Engineer: The target is a TrkA domain protein from Actinomycetes: MDITRTTVPGTGTVHHCVTRGGQRFGVLVDDADRRRLLVYDPADLDVPLQCITMEHDEADQVAEILHSRPIPDRLAALERRFAEIVGEAP

The starting nanobody, numbered sequentially along its chain, is: QVQLVESGGGMVQPGGSLRLSCAASGFTFDKYIMSWVRRAPGKGPEWVSTIWAYDGSTYYADSVKGRFTISRDNAKNTLYLQMNSLKPEDTALYYCARLRWWTLSIDEPAHWGQGTQVTVSS

Analyst: Every structure here is predicted, and every binding outcome is computed from those structures rather than measured.

Engineer: What do K31N and Y32K do in the binder's CDR1?

Analyst: The starting nanobody has no reliable pose, so the contacts of Lys31 and Tyr32 are unknown. The design ranks lower. It cannot be placed reliably either, leaving the loss unexplained.

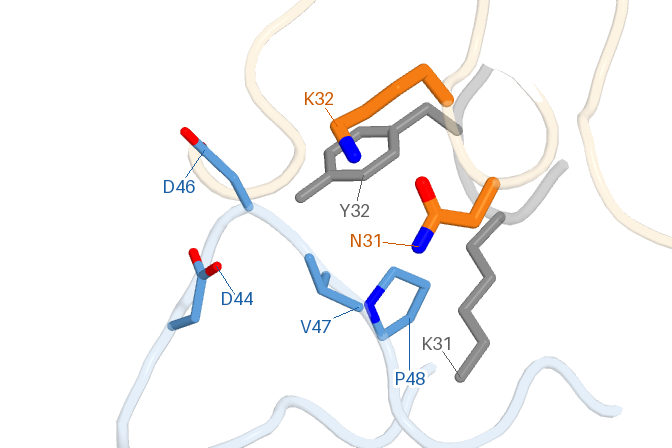
Swaps K31N and Y32K near target Asp44, Asp46 and Pro48, with old side chains gray, new ones orange and target residues blue. These views use one predicted model apiece and draw its polar contacts as dashes; the text goes by what most predictions agree on, which may be fewer bonds.

Engineer: How about G56D in CDR2 with W102Y in CDR3?

Analyst: Again the old contacts are unknown. This design comes out ahead in the prediction and becomes the template for further swaps. Binder Tyr102 rests against target His16, Tyr40 and Leu45, with backbone hydrogen bonds to His16 and Asp46, while binder Asp56 finds no consistent partner. That suggests the tyrosine matters more, though the swaps are not separated.

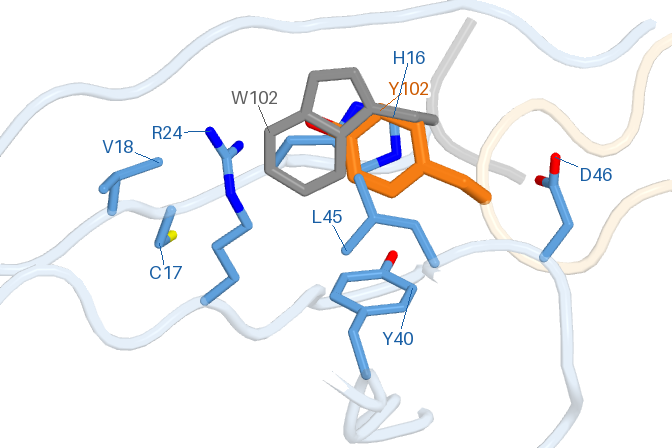
W102Y among target His16, Tyr40, Leu45 and Asp46.

Engineer: What happens with Y59W in CDR2?

Analyst: Binder Tyr59 lies against target Thr11 and Asp30 and hydrogen-bonds to Asp30, Arg34 and Arg36. With tryptophan, predicted binding is far weaker, and no dependable pose remains. The larger ring lacks tyrosine's hydroxyl, which can both donate and accept hydrogen bonds, so it probably suits this charged cluster poorly.

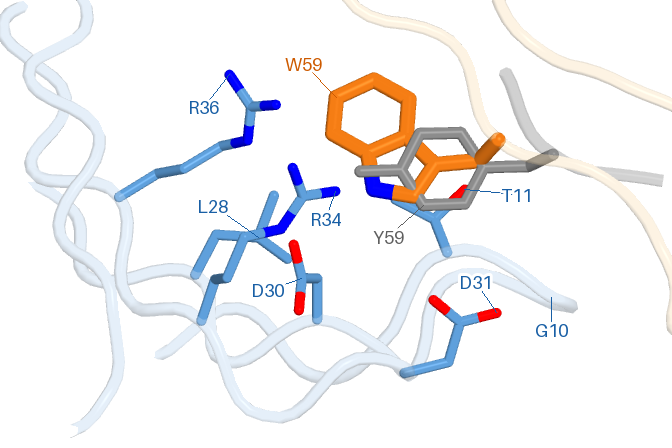
Y59W beside target Thr11, Asp30, Arg34 and Arg36.

Engineer: And S57G in CDR2 together with R100G in CDR3?

Analyst: Binder Ser57 hydrogen-bonds to target Arg34 and Arg36, and binder Arg100 forms a salt bridge with target Asp46. The design ranks lower, and its placement is uncertain. Two glycines remove polar side chains and may loosen both loops, but neither can be blamed alone.

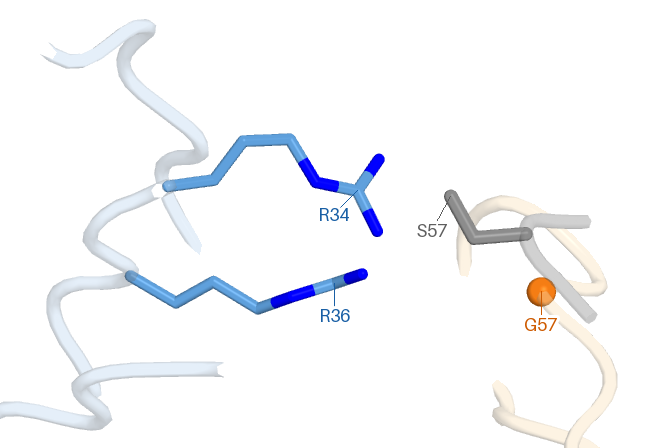
S57G next to target Arg34 and Arg36.

Engineer: What if K31D is paired with Y102W?

Analyst: Binder Lys31 only grazes target Pro48, whereas binder Tyr102 sits on target His16, Tyr40 and Leu45. This pair comes out behind in the prediction. Asp31 grazes the same proline, and Trp102 keeps that packing and adds target Arg24. However, binder residues 101 and 102 both lose backbone hydrogen bonds to target Asp46. The bulkier ring may displace the loop, although the charge reversal could also contribute.

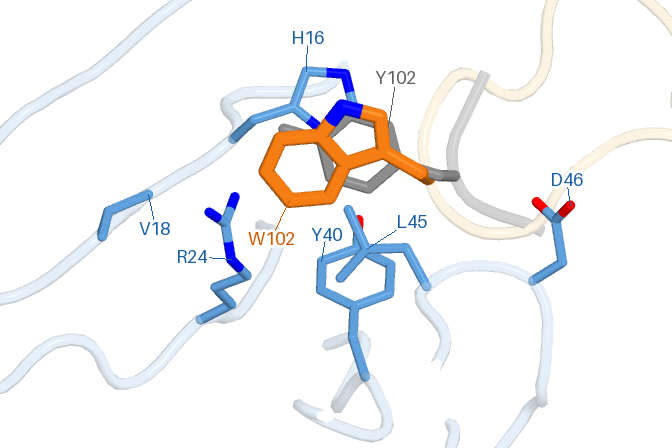
Y102W with target His16, Arg24, Tyr40, Leu45 and Asp46.

Engineer: How do D55W, in CDR2, and Y102N fare?

Analyst: Binder Asp55 makes a salt bridge with target Arg36, and binder Tyr102 covers the patch around target Tyr40. The design is less likely to bind, by the model. The nanobody shifts, with its Trp55 lying along target Pro48 through Cys51 and its Asn102 just brushing target Thr6. Binder Trp52 also leaves target Arg36. The new packing apparently does not repay what is lost.

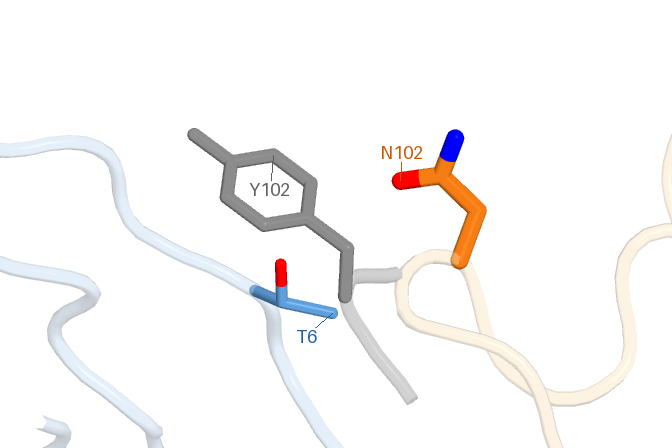
Y102N near target Thr6, with the old binder overlaid on the new pose.

Engineer: What does W101H do in CDR3?

Analyst: Binder Trp101 nestles among target Leu38, Tyr40, Asp46, Val47, Pro48 and Cys51, and hydrogen-bonds to the backbones of Val39 and Asp46. Histidine ranks far lower, with no trustworthy pose. Its smaller, more polar ring probably cannot fill this largely hydrophobic site.

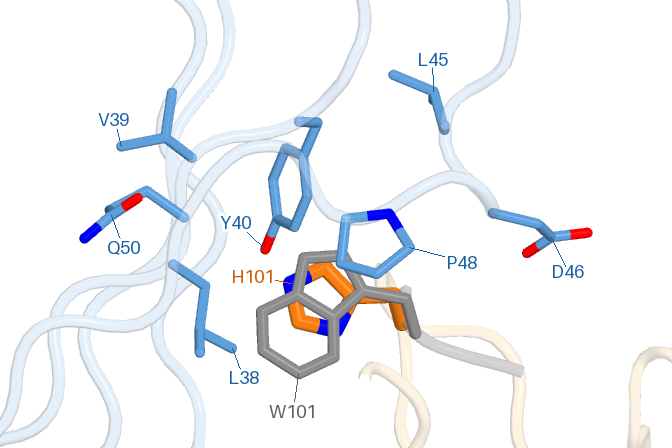
W101H amid target Leu38, Val39, Tyr40 and Pro48.

Engineer: And L104V, further along that loop?

Analyst: Binder Leu104 touches target Val8. Predicted binding is weaker with valine, which meets target Thr6 instead. CDR1 contacts rearrange, and hydrogen bonds disappear between binder Ser57 and target Arg34 and between binder Trp101 and target Val39. Leucine's longer reach may help keep the whole interface aligned.

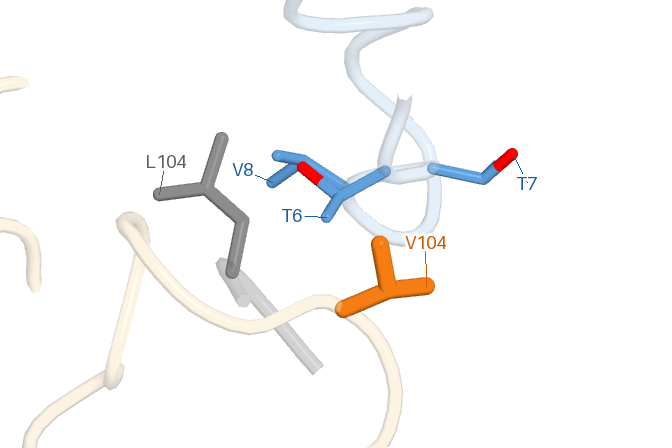
L104V near target Thr6, Thr7 and Val8, with the old binder overlaid on the new pose.

Engineer: What about K31Y with R100A?

Analyst: Binder Lys31 scarcely reaches target Pro48, while binder Arg100 pairs with target Asp46. The design falls far behind in the prediction and has no settled pose. Alanine offers the aspartate no polar partner, a plausible cost, but the added bulk at position 31 may matter too.

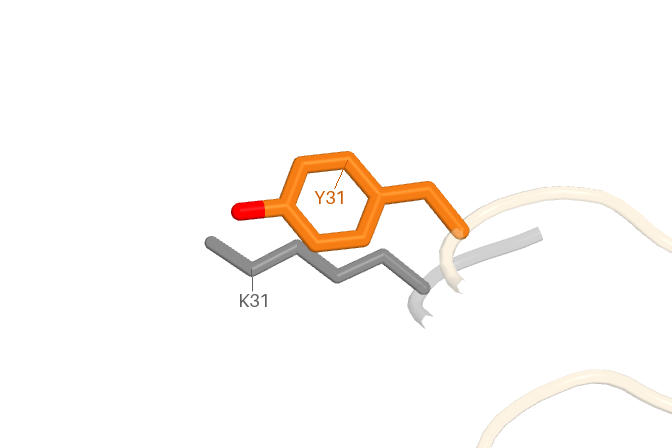
K31Y, with no target residue close enough to be drawn.

Engineer: How does W52F in CDR2 compare?

Analyst: Binder Trp52 leans on target Leu28, Arg36 and Cys51. The design ranks about level, and the template keeps tryptophan. Phenylalanine retains target Leu28 and Arg36 while losing Cys51, so a smaller aromatic ring seems sufficient in this setting.

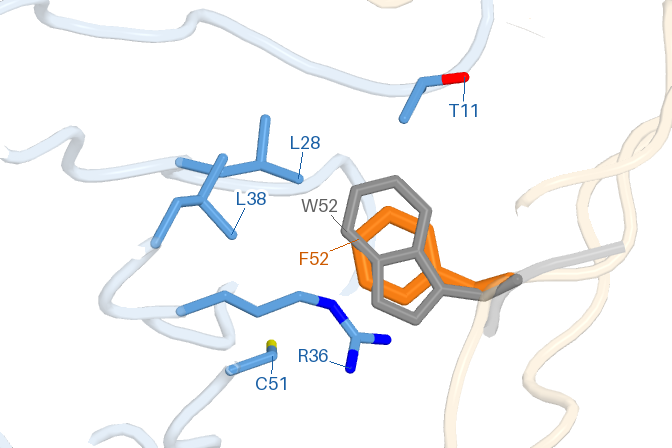
W52F against target Leu28, Arg36 and Cys51.

Engineer: What comes of R100N alone?

Analyst: Binder Arg100 both packs against target Asp46 and forms a salt bridge with it. Predicted binding is stronger with asparagine, and this becomes the template. Asn100 still touches that aspartate, while binder Arg98 takes over the salt bridge. Binder Tyr54 gains a hydrogen bond to the backbone of target Pro48 and contact with Gln50, although binder Trp101 and Tyr102 lose backbone bonds to target Asp46. A compact polar residue may make room for Arg98 while keeping a contact that glycine or alanine would serve poorly.

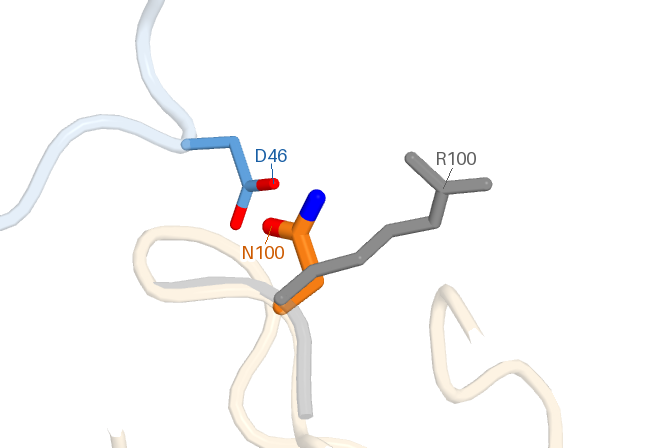
R100N beside target Asp46.

Engineer: From there, what do Y32R and S57G give?

Analyst: Binder Tyr32 rests on target Pro48, and binder Ser57 bonds with target Arg34 and Arg36. The design is far less likely to bind, by the model, and its pose is unresolved. Both designs containing S57G lose ground, which hints that the serine hydroxyl matters, though neither isolates it.

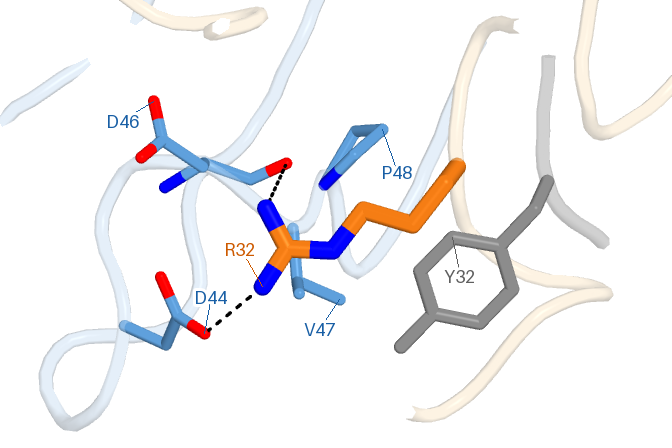
Y32R near target Asp44, Asp46, Val47 and Pro48.

Engineer: And Y32R with W52F?

Analyst: Binder Tyr32 covers target Pro48, and binder Trp52 covers target Leu28, Arg36 and Cys51. This combination ranks far lower, without a reliable pose. W52F alone is neutral on the earlier template, so the cause could be the arginine, the changed template, or altering two aromatic contacts at once.

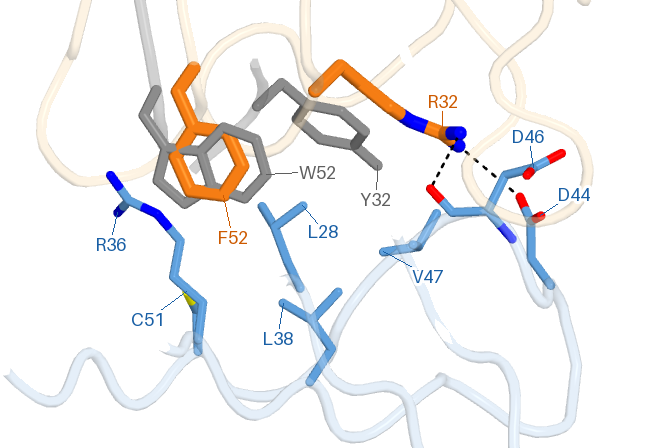
W52F and Y32R with target Leu28, Arg36, Asp46 and Cys51.

Engineer: What happens with two leucines, Y59L and Y102L?

Analyst: Binder Tyr59 bonds with target Asp30, Arg34 and Arg36. Binder Tyr102 lies on target His16, Tyr40 and Leu45, and in this template also hydrogen-bonds to Arg24. Predicted binding is much weaker, and the nanobody cannot be placed with confidence. Leucine is hydrophobic but has neither a flat ring nor a hydroxyl, features that one or both sites probably need.

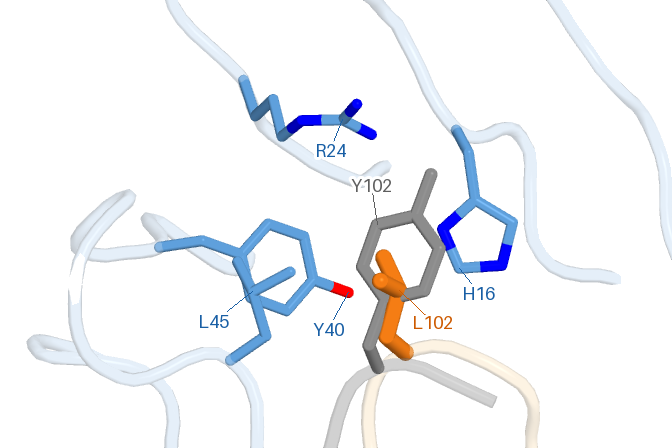
Y102L among target His16, Arg24, Tyr40 and Leu45.

Engineer: How about Y32R with its CDR1 neighbor, I33V?

Analyst: Binder Tyr32 sits on target Pro48, while binder Ile33 has no lasting target contact. The design comes out ahead in the prediction and is the new template. Arg32 keeps the proline contact and adds a salt bridge to target Asp46 and a hydrogen bond to its backbone. Val33 has no steady partner either. The charge pairing is a likely benefit, but Y32R also appears in two designs that rank far lower. Either its companion swaps cause those losses, or valine helps here indirectly.

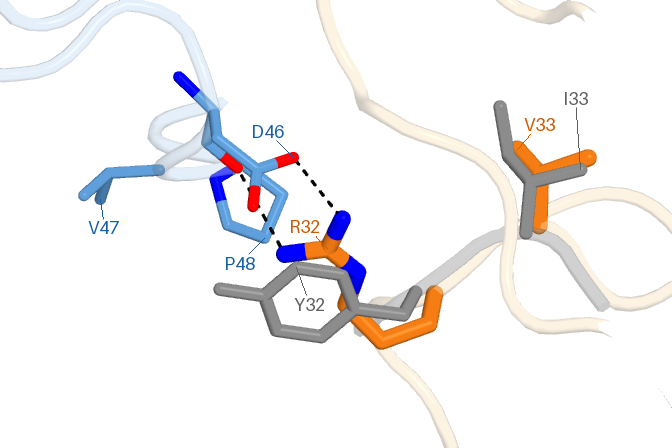
Y32R and I33V near target Asp46, Val47 and Pro48.

Engineer: What do Y59Q and L104F do?

Analyst: Binder Tyr59 now touches target Thr11 and bonds with Asp30 and Arg36, while binder Leu104 meets target Val8 and Val14. The design ranks far lower and yields no clear pose. Phenylalanine may crowd the valines, but every replacement of Tyr59 accompanies a large drop, suggesting that glutamine's polarity cannot stand in for a hydroxyl on a rigid ring.

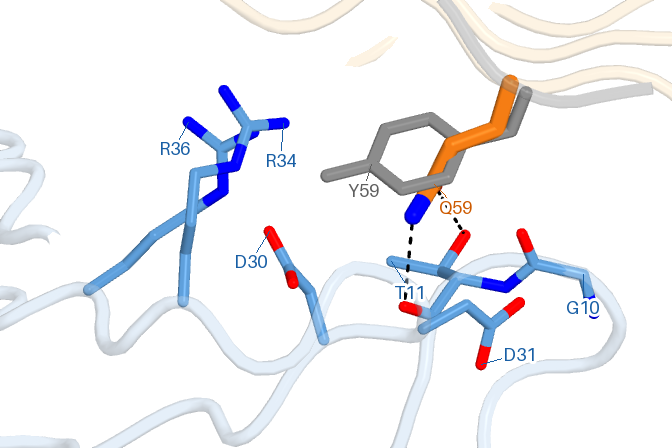
Y59Q beside target Thr11, Asp30, Arg34 and Arg36.

Engineer: And D55W with T103M in CDR3?

Analyst: Binder Asp55 pairs with target Arg36, and binder Thr103 only skims target Val8. By the model, this design is much less likely to bind, and its position is uncertain. Losing the salt bridge is a plausible cause, consistent with the other D55W design, though methionine's share is unknown.

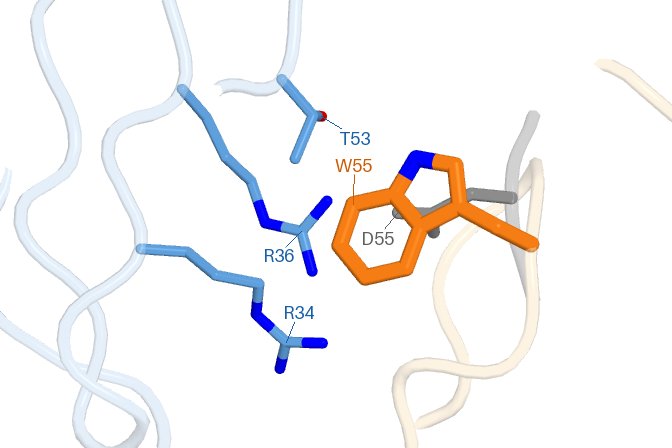
D55W near target Arg34, Arg36 and Thr53, with the variant overlaid on the earlier design's pose.

Engineer: Which design is best overall?

Analyst: The template carrying Y32R, I33V, G56D, R100N and W102Y ranks far higher than the start and has a confidently predicted interface. Its sequence is: QVQLVESGGGMVQPGGSLRLSCAASGFTFDKRVMSWVRRAPGKGPEWVSTIWAYDDSTYYADSVKGRFTISRDNAKNTLYLQMNSLKPEDTALYYCARLNWYTLSIDEPAHWGQGTQVTVSS

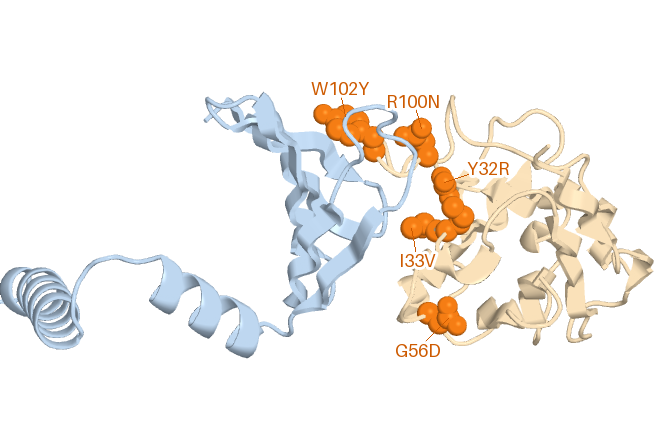
The whole final complex, with the target pale blue, the binder pale orange and side chains that differ from the start as orange spheres.

Engineer: So what does this target want from a binder?

Analyst: The predictions favor a CDR3 that supplies hydrophobic packing. Binder Trp101 fills the site around target Leu38, Tyr40 and Pro48, binder Tyr102 covers target His16 and Leu45, and binder Leu104 reaches target Val8 and Val14.

In CDR2, they favor oxygen-bearing side chains at binder Asp55, Ser57 and Tyr59, facing the charged cluster of target Asp30, Arg34 and Arg36, along with an aromatic ring at binder position 52. Around target Asp46, they favor a compact binder Asn100, with positive charge from binder Arg98 and Arg32, the latter in company with Val33.

The clearest swaps to avoid are Y59W, W101H and L104V, each of which weakens predicted binding alone. Paired swaps also argue, less directly, against tryptophan at binder position 55, glycine at 57, glycine or alanine at 100, and replacing the tyrosine at 59 or 102.